User: The target is an MmcQ/YjbR family DNA-binding protein from Povalibacter, possibly just one domain of it.

Target sequence: MIRTDEVIRLAMALPGTDEHDHWGHRGFRVGEHTYAVLWPVESIAILKLSQDDQHALLSMDPYTFTVDQWAEQGWTKVLLKGITSSDFADQLERAWRLVAPKSALKALDARRG

Starting nanobody, numbered sequentially along the chain: QVQLVETGGGLVQAGGSLRLSCAASGSFSNLFQIGWFRQAPGKEREFVATIDFFDFLIYYADSVKGRFTISRDNGKNMVYLQMHSLKPEDTAIYYCAAQDDISKAKGTYADYWGQGTQVTVSS

Expert: All structures and effects on binding here come from computation, with nothing measured in a lab.

User: In the first step, does Asp55→Thr + Tyr59→Ser make the binder a weaker or stronger partner for the target?

Expert: Stronger, the predictions say, so it replaces the starting design as the reference. In CDR2, Asp55 has no steady contact, whereas Thr55 rests against target Trp39 and Lys77. Ser59 gives up the tyrosine's hydrogen bond to target Glu42 and its contact with Trp39, but binder Phe54 gains target Val67, Trp70 and Trp75. The loop may settle better, though neither replacement can be credited alone.

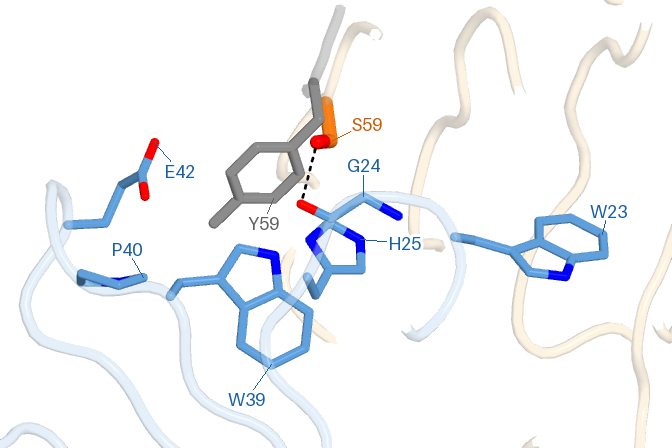
Tyr59→Ser near target Trp23, Gly24, His25, Trp39 and Glu42, with the old side chain gray, the new one orange and target residues blue. Throughout, dashed lines are the polar contacts of just the one model drawn; the text goes by what most predictions agree on, which may be fewer bonds.

User: How is binding affected by Leu57→Ser?

Expert: Negatively, in the model, so the reference stays. Leu57 in CDR2 lies against target Trp39 and Glu42. Serine keeps touching Glu42 and hydrogen-bonds to Trp39, while binder Phe54 loses target Val67 and Thr76. New polar contacts apparently don't repay the lost nonpolar cover.

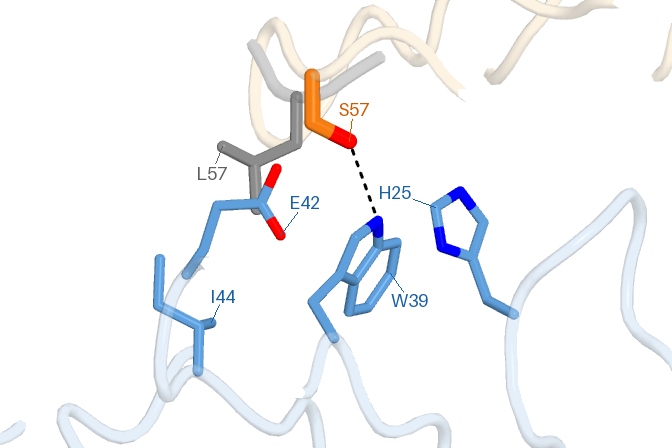
Leu57→Ser beside target Trp39 and Glu42.

User: Does Phe54→Leu give better affinity than the reference has?

Expert: No, far poorer predicted affinity, and the variant has no reliable placement. Phe54 in CDR2 spans a patch including target Ile46, Trp70, Trp75 and Lys77. Leucine is also hydrophobic, but probably cannot match the ring's broad, flat surface.

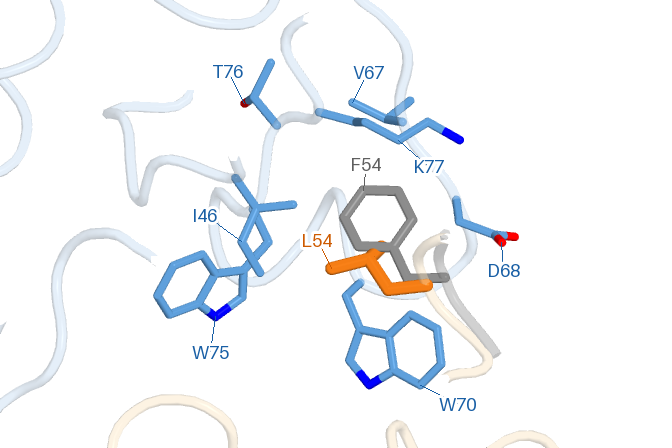
Phe54→Leu among target Ile46, Trp70, Trp75 and Lys77.

User: Does Gln33→Tyr + Ser103→Gly undermine what the reference does well?

Expert: No, it is predicted to build on it, and becomes the reference. In CDR1, Gln33 touches only target Trp23; Tyr33 nestles against His22, Trp23 and His25 and hydrogen-bonds to His22. In CDR3, Gly103 keeps serine's backbone bond to target Thr34. A ring with a hydroxyl plausibly suits this aromatic, polar cluster, but the gain belongs to the pair.

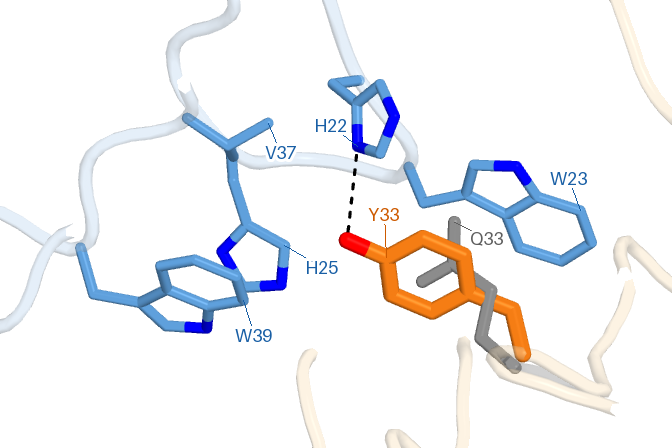
Gln33→Tyr beside target His22, Trp23 and His25.

User: Does the Gly35→Tyr variant bind more tightly than the reference?

Expert: No, much less tightly by prediction, with no dependable binding position. Gly35 in CDR1 only grazes target Trp23. Having no side chain, it probably leaves room for that tryptophan, which a tyrosine would crowd.

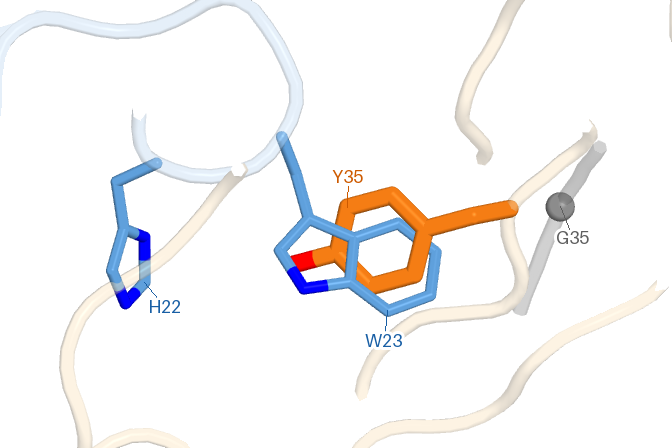
Gly35→Tyr, laid onto the earlier design's pose, near target His22 and Trp23.

User: Is the Phe32→Val + Ile102→Leu variant a weaker or stronger partner?

Expert: Much weaker, it appears from the model, which cannot place it with confidence. Phe32 in CDR1 contacts target Ile46 and Trp70, while Ile102 in CDR3 contacts Trp70 and Trp75. Shrinking one and reshaping the other may loosen the same hydrophobic patch.

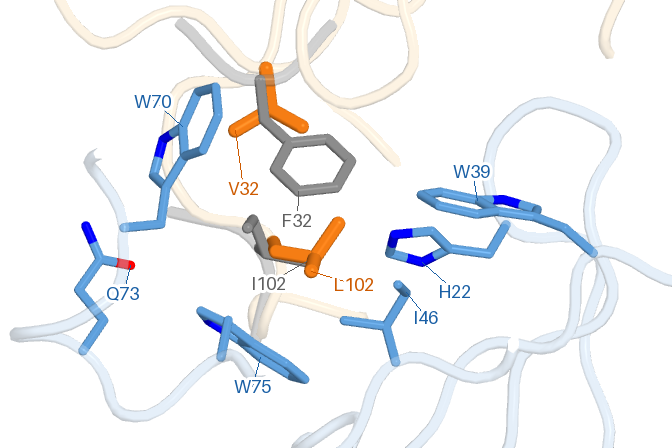
Phe32→Val + Ile102→Leu near target Ile46, Trp70 and Trp75.

User: What does Lys106→Ser do to binding?

Expert: It improves predicted binding greatly, and this becomes the reference. Lys106 in CDR3 forms a salt bridge with target Glu32; Ser106 instead bonds through its backbone to target Trp23. Binder Tyr33 and Ser59 also gain hydrogen bonds to the backbones of target His22 and Gly24. A small residue may let the binder sit closer, outweighing the salt bridge.

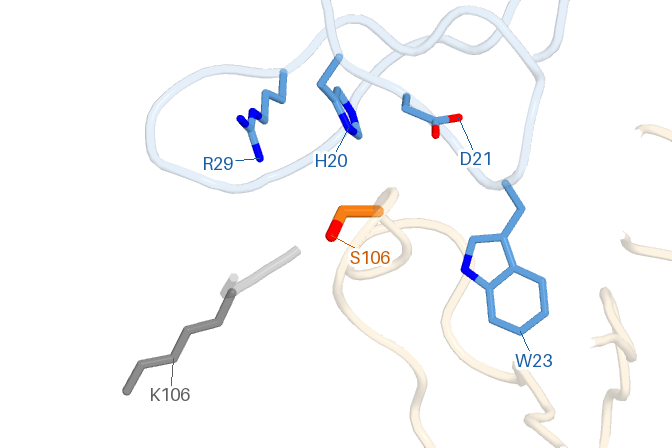
Lys106→Ser, with the old binder laid onto the new pose, near target Asp21, Trp23 and Arg29.

User: Does Phe32→Ile + Asp52→Ile improve on the reference's affinity?

Expert: No, the computed affinity is far poorer. Phe32 now reaches target Trp39, Ile46 and Trp70, but Ile32 keeps only Trp70. In CDR2, Ile52 trades aspartate's hydrogen bond to target Trp39 for nonpolar contact. Either loss could matter.

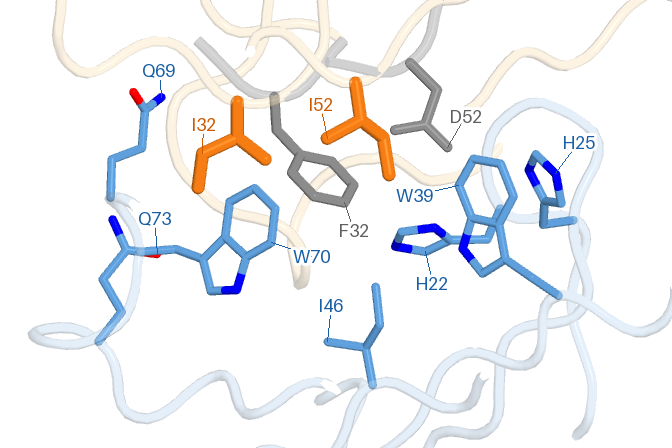
Phe32→Ile + Asp52→Ile near target Trp39, Ile46 and Trp70.

User: Does Phe32→Ile + Leu57→Ser undercut the reference's strengths?

Expert: Yes, severely, according to the prediction. Ile32 again misses target Trp39 and Ile46. Ser57 hydrogen-bonds to target Glu42, which leucine only leans against, but that apparently cannot make up for the reduced hydrophobic contact.

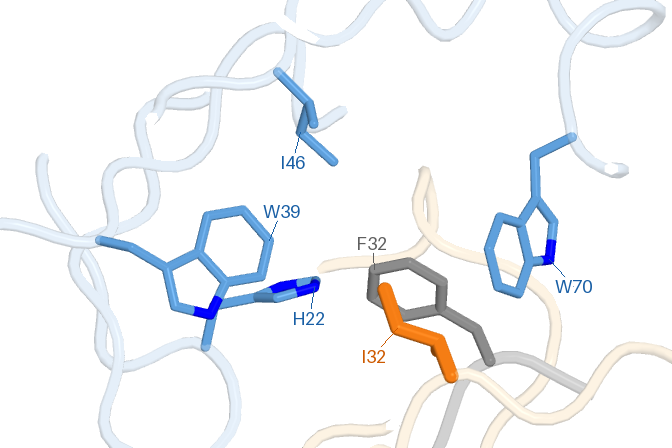
Phe32→Ile among target Trp39, Ile46 and Trp70.

User: Does the Gln99→Pro variant hold the target more tightly?

Expert: No, it is expected to hold far less tightly. Both residues touch target Trp23 from CDR3, so that contact doesn't explain it. Proline restricts the backbone and may shift the loops: binder Phe32 loses target Trp39, and Tyr33 loses target His25.

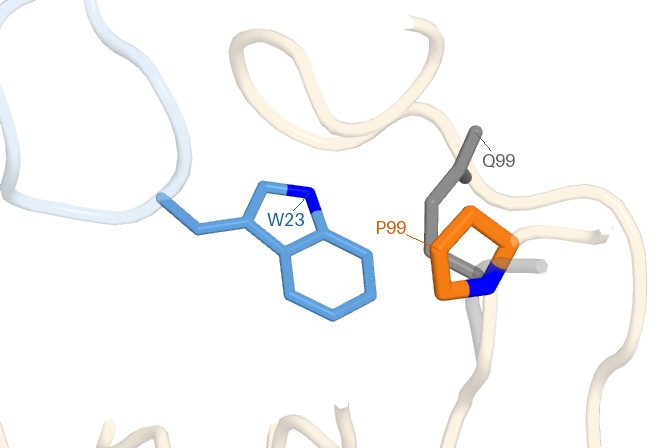
Gln99→Pro beside target Trp23.

User: Does Tyr33→Asp + Gly107→Asp make a weaker or stronger partner?

Expert: A far weaker one, the model suggests, with no trustworthy arrangement of the complex. Aspartate cannot reproduce Tyr33's ring contacts with target His22, Trp23 and His25. Gly107 in CDR3 bonds backbone to backbone with target Asp21, so an aspartate there may add crowding and charge repulsion.

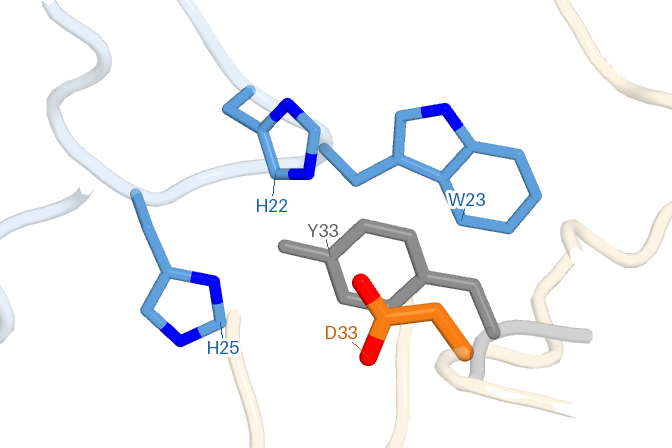
Tyr33→Asp beside target His22, Trp23 and His25.

User: How does binding respond to Leu31→Ile + Tyr109→Ile?

Expert: Very negatively, as modelled. Position 31 in CDR1 only brushes the target with either residue. In CDR3, Tyr109's backbone hydrogen-bonds to target Trp23, which Ile109 scarcely reaches. Binder Tyr33 and Ser59 lose their bonds to the target backbone too, suggesting a wider shift.

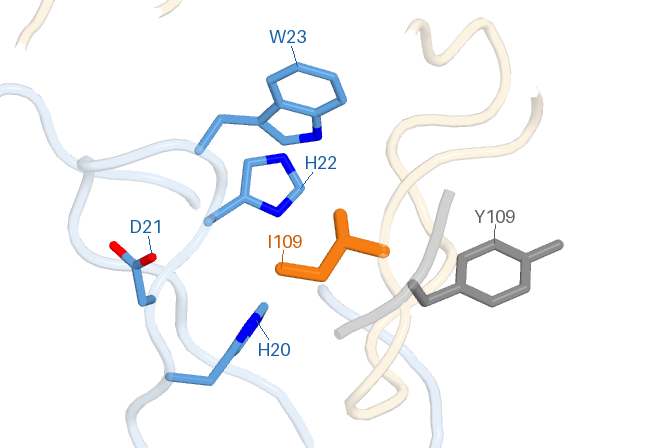
Tyr109→Ile near target Asp21, His22 and Trp23.

User: Does Phe32→Ile alone give better affinity than the reference?

Expert: No, much poorer predicted affinity. Isoleucine retains target Trp70 but loses Trp39 and Ile46, and binder Ser59 parts from target Gly24. This replacement is enough by itself for a large drop, probably because it lacks the ring's reach.

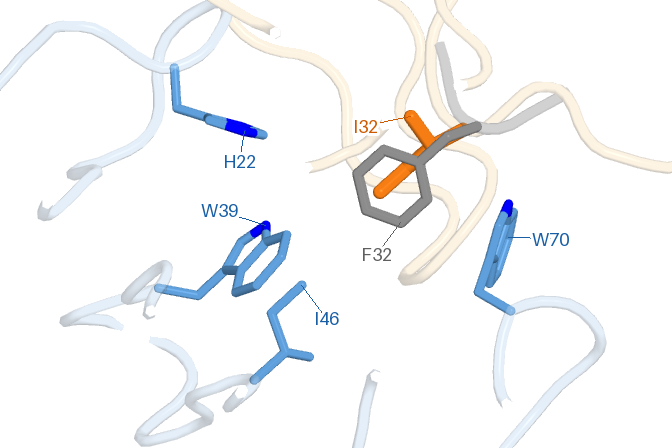
Phe32→Ile near target His22, Trp39, Ile46 and Trp70.

User: Does Thr55→Arg + Ser106→Ile undermine the reference's fit?

Expert: Yes, the model has it badly undermined and settles on no convincing complex. Thr55 sits against target Trp39, and Ser106's backbone bonds to target Trp23. Both replacements add bulk where space may be tight, and either could be responsible.

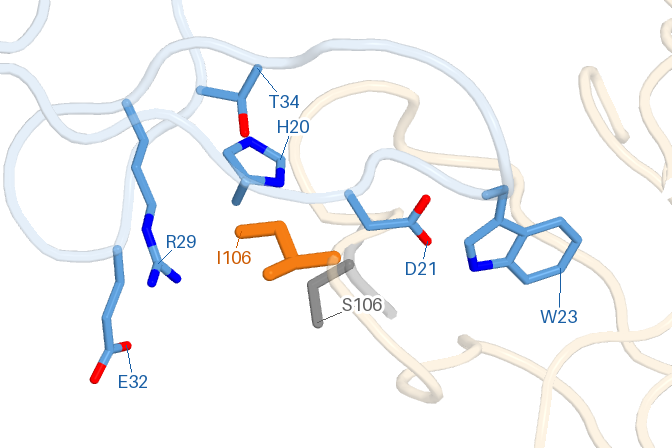
Ser106→Ile near target Asp21, Trp23 and Arg29.

User: Does Tyr33→Arg + Gly103→Glu make the binder grip more tightly?

Expert: No, the predicted grip is far looser. Glu103 keeps glycine's bonds to target Thr34 and adds a hydrogen bond to target His33 and a salt bridge to target Lys48. Arg33 still bonds to target His22 but loses tyrosine's close fit against His22 and His25. Exposed charged contacts may be worth less than that fit.

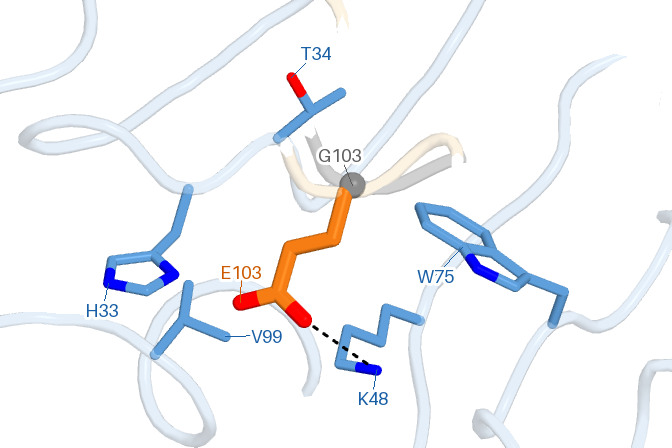
Gly103→Glu beside target His33, Thr34 and Lys48.

User: Is the Ile102→Leu + Ala105→Ser variant a weaker or stronger partner?

Expert: Much weaker, going by the prediction. Leu102 keeps target Ile46 and Trp75 but loses Trp70 and the backbone bonds to His22 and Gln73. Ser105 exchanges alanine's contact with target His22 for hydrogen bonds to target Glu32 and Thr34. Together they may pull CDR3 out of position.

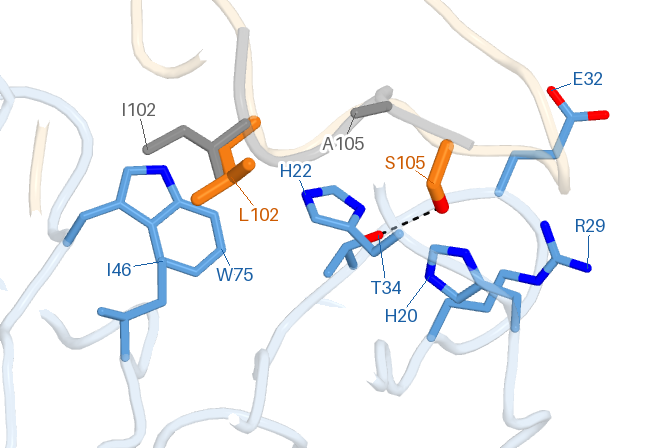
Ile102→Leu + Ala105→Ser near target His22, Glu32, Thr34, Ile46 and Trp75.

User: How is binding affected by Asp52→Ile alone?

Expert: Very negatively, the computation indicates. Isoleucine touches target His25 and Trp39 but cannot accept a hydrogen bond from the tryptophan as aspartate can, and binder Phe32 loses Trp39 too. This spot seems to need a polar partner more than extra hydrophobic surface.

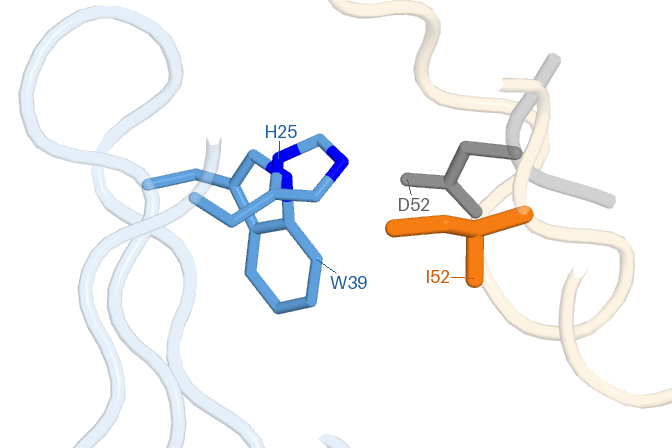
Asp52→Ile beside target His25 and Trp39.

User: Does Thr50→Leu + Gly103→Met raise affinity above the reference's?

Expert: No, predicted affinity falls steeply, and how the variant would sit is unclear. Thr50 in CDR2 borders target Trp23, and Gly103 bonds to target Thr34. Leucine may crowd the tryptophan, though methionine's share cannot be separated.

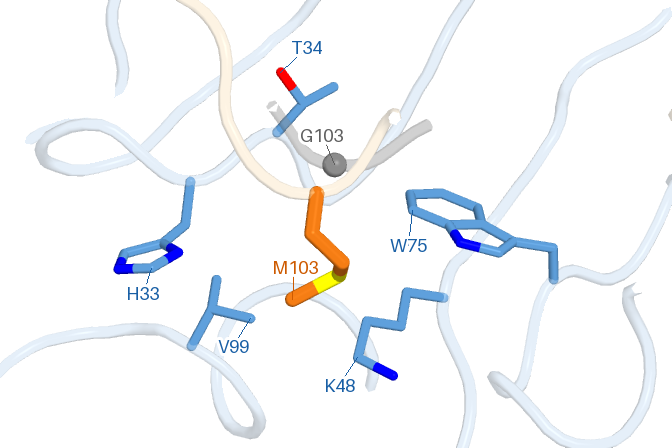
Gly103→Met near target His33, Thr34 and Lys48.

User: Does Leu57→Trp + Ile102→Asn undermine what the reference does well?

Expert: Yes, heavily in the model, which finds no credible placement. Tryptophan may be too large where Leu57 meets target Glu42. Asparagine puts a polar amide where Ile102 touches target Ile46, Trp70 and Trp75, probably a poor match.

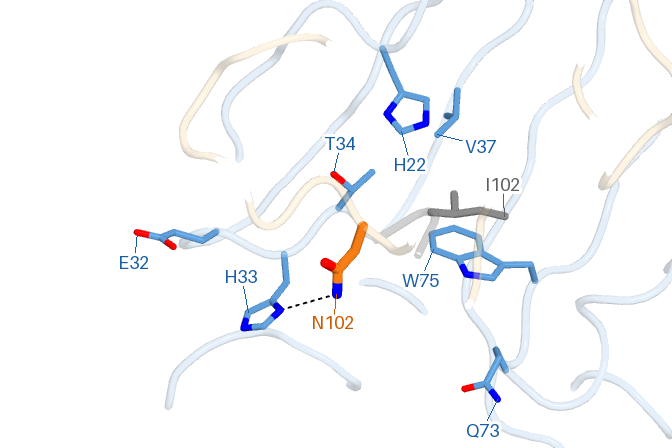
Ile102→Asn near target His22, Gln73 and Trp75.

User: Which design comes out best overall?

Expert: The one carrying Gln33→Tyr + Asp55→Thr + Tyr59→Ser + Ser103→Gly + Lys106→Ser. It is predicted to bind far better than the start, with a confidently modelled interface.

Its sequence: QVQLVETGGGLVQAGGSLRLSCAASGSFSNLFYIGWFRQAPGKEREFVATIDFFTFLISYADSVKGRFTISRDNGKNMVYLQMHSLKPEDTAIYYCAAQDDIGKASGTYADYWGQGTQVTVSS

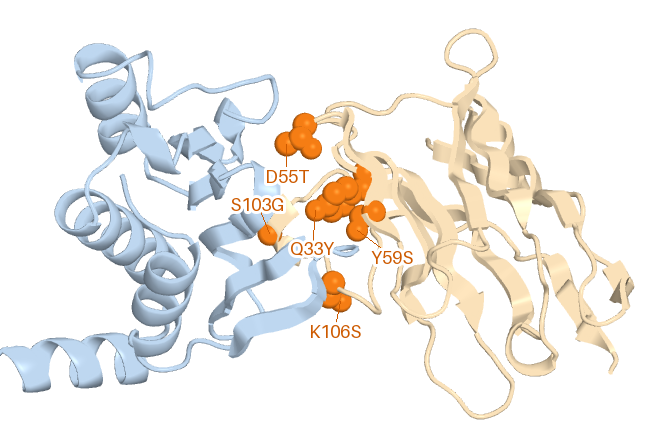
The whole final complex, with the target pale blue, the binder pale orange and side chains that differ from the start as orange spheres.

User: What does this target want from a binder?

Expert: The predictions favor aromatic rings at binder positions 32 and 54, covering target Trp39, Ile46 and Trp70, with aliphatic substitutes faring much worse. They also favor a cradle for target Trp23, formed by binder Tyr33, Phe37, Phe47, Thr50, Ala97, Gln99 and Ala110, with glycine at 35 apparently leaving room.

Elsewhere on the binder, they favor a hydrogen-bond acceptor at 52 for target Trp39, leucine over serine at 57, and a small serine at 106, in a stretch of CDR3 whose backbone bonds to target Asp21 and Trp23. Tyr33, Thr55, Ser59, Ile102 and Gly103 look worth keeping, though each is only changed in pairs.

They argue against bulk at 35, proline at 99, shrinking the rings at 32 or 54, and replacing Asp52 with a hydrophobic residue. An added salt bridge or hydrogen bond is no guarantee of better predicted binding when the aromatic fit suffers.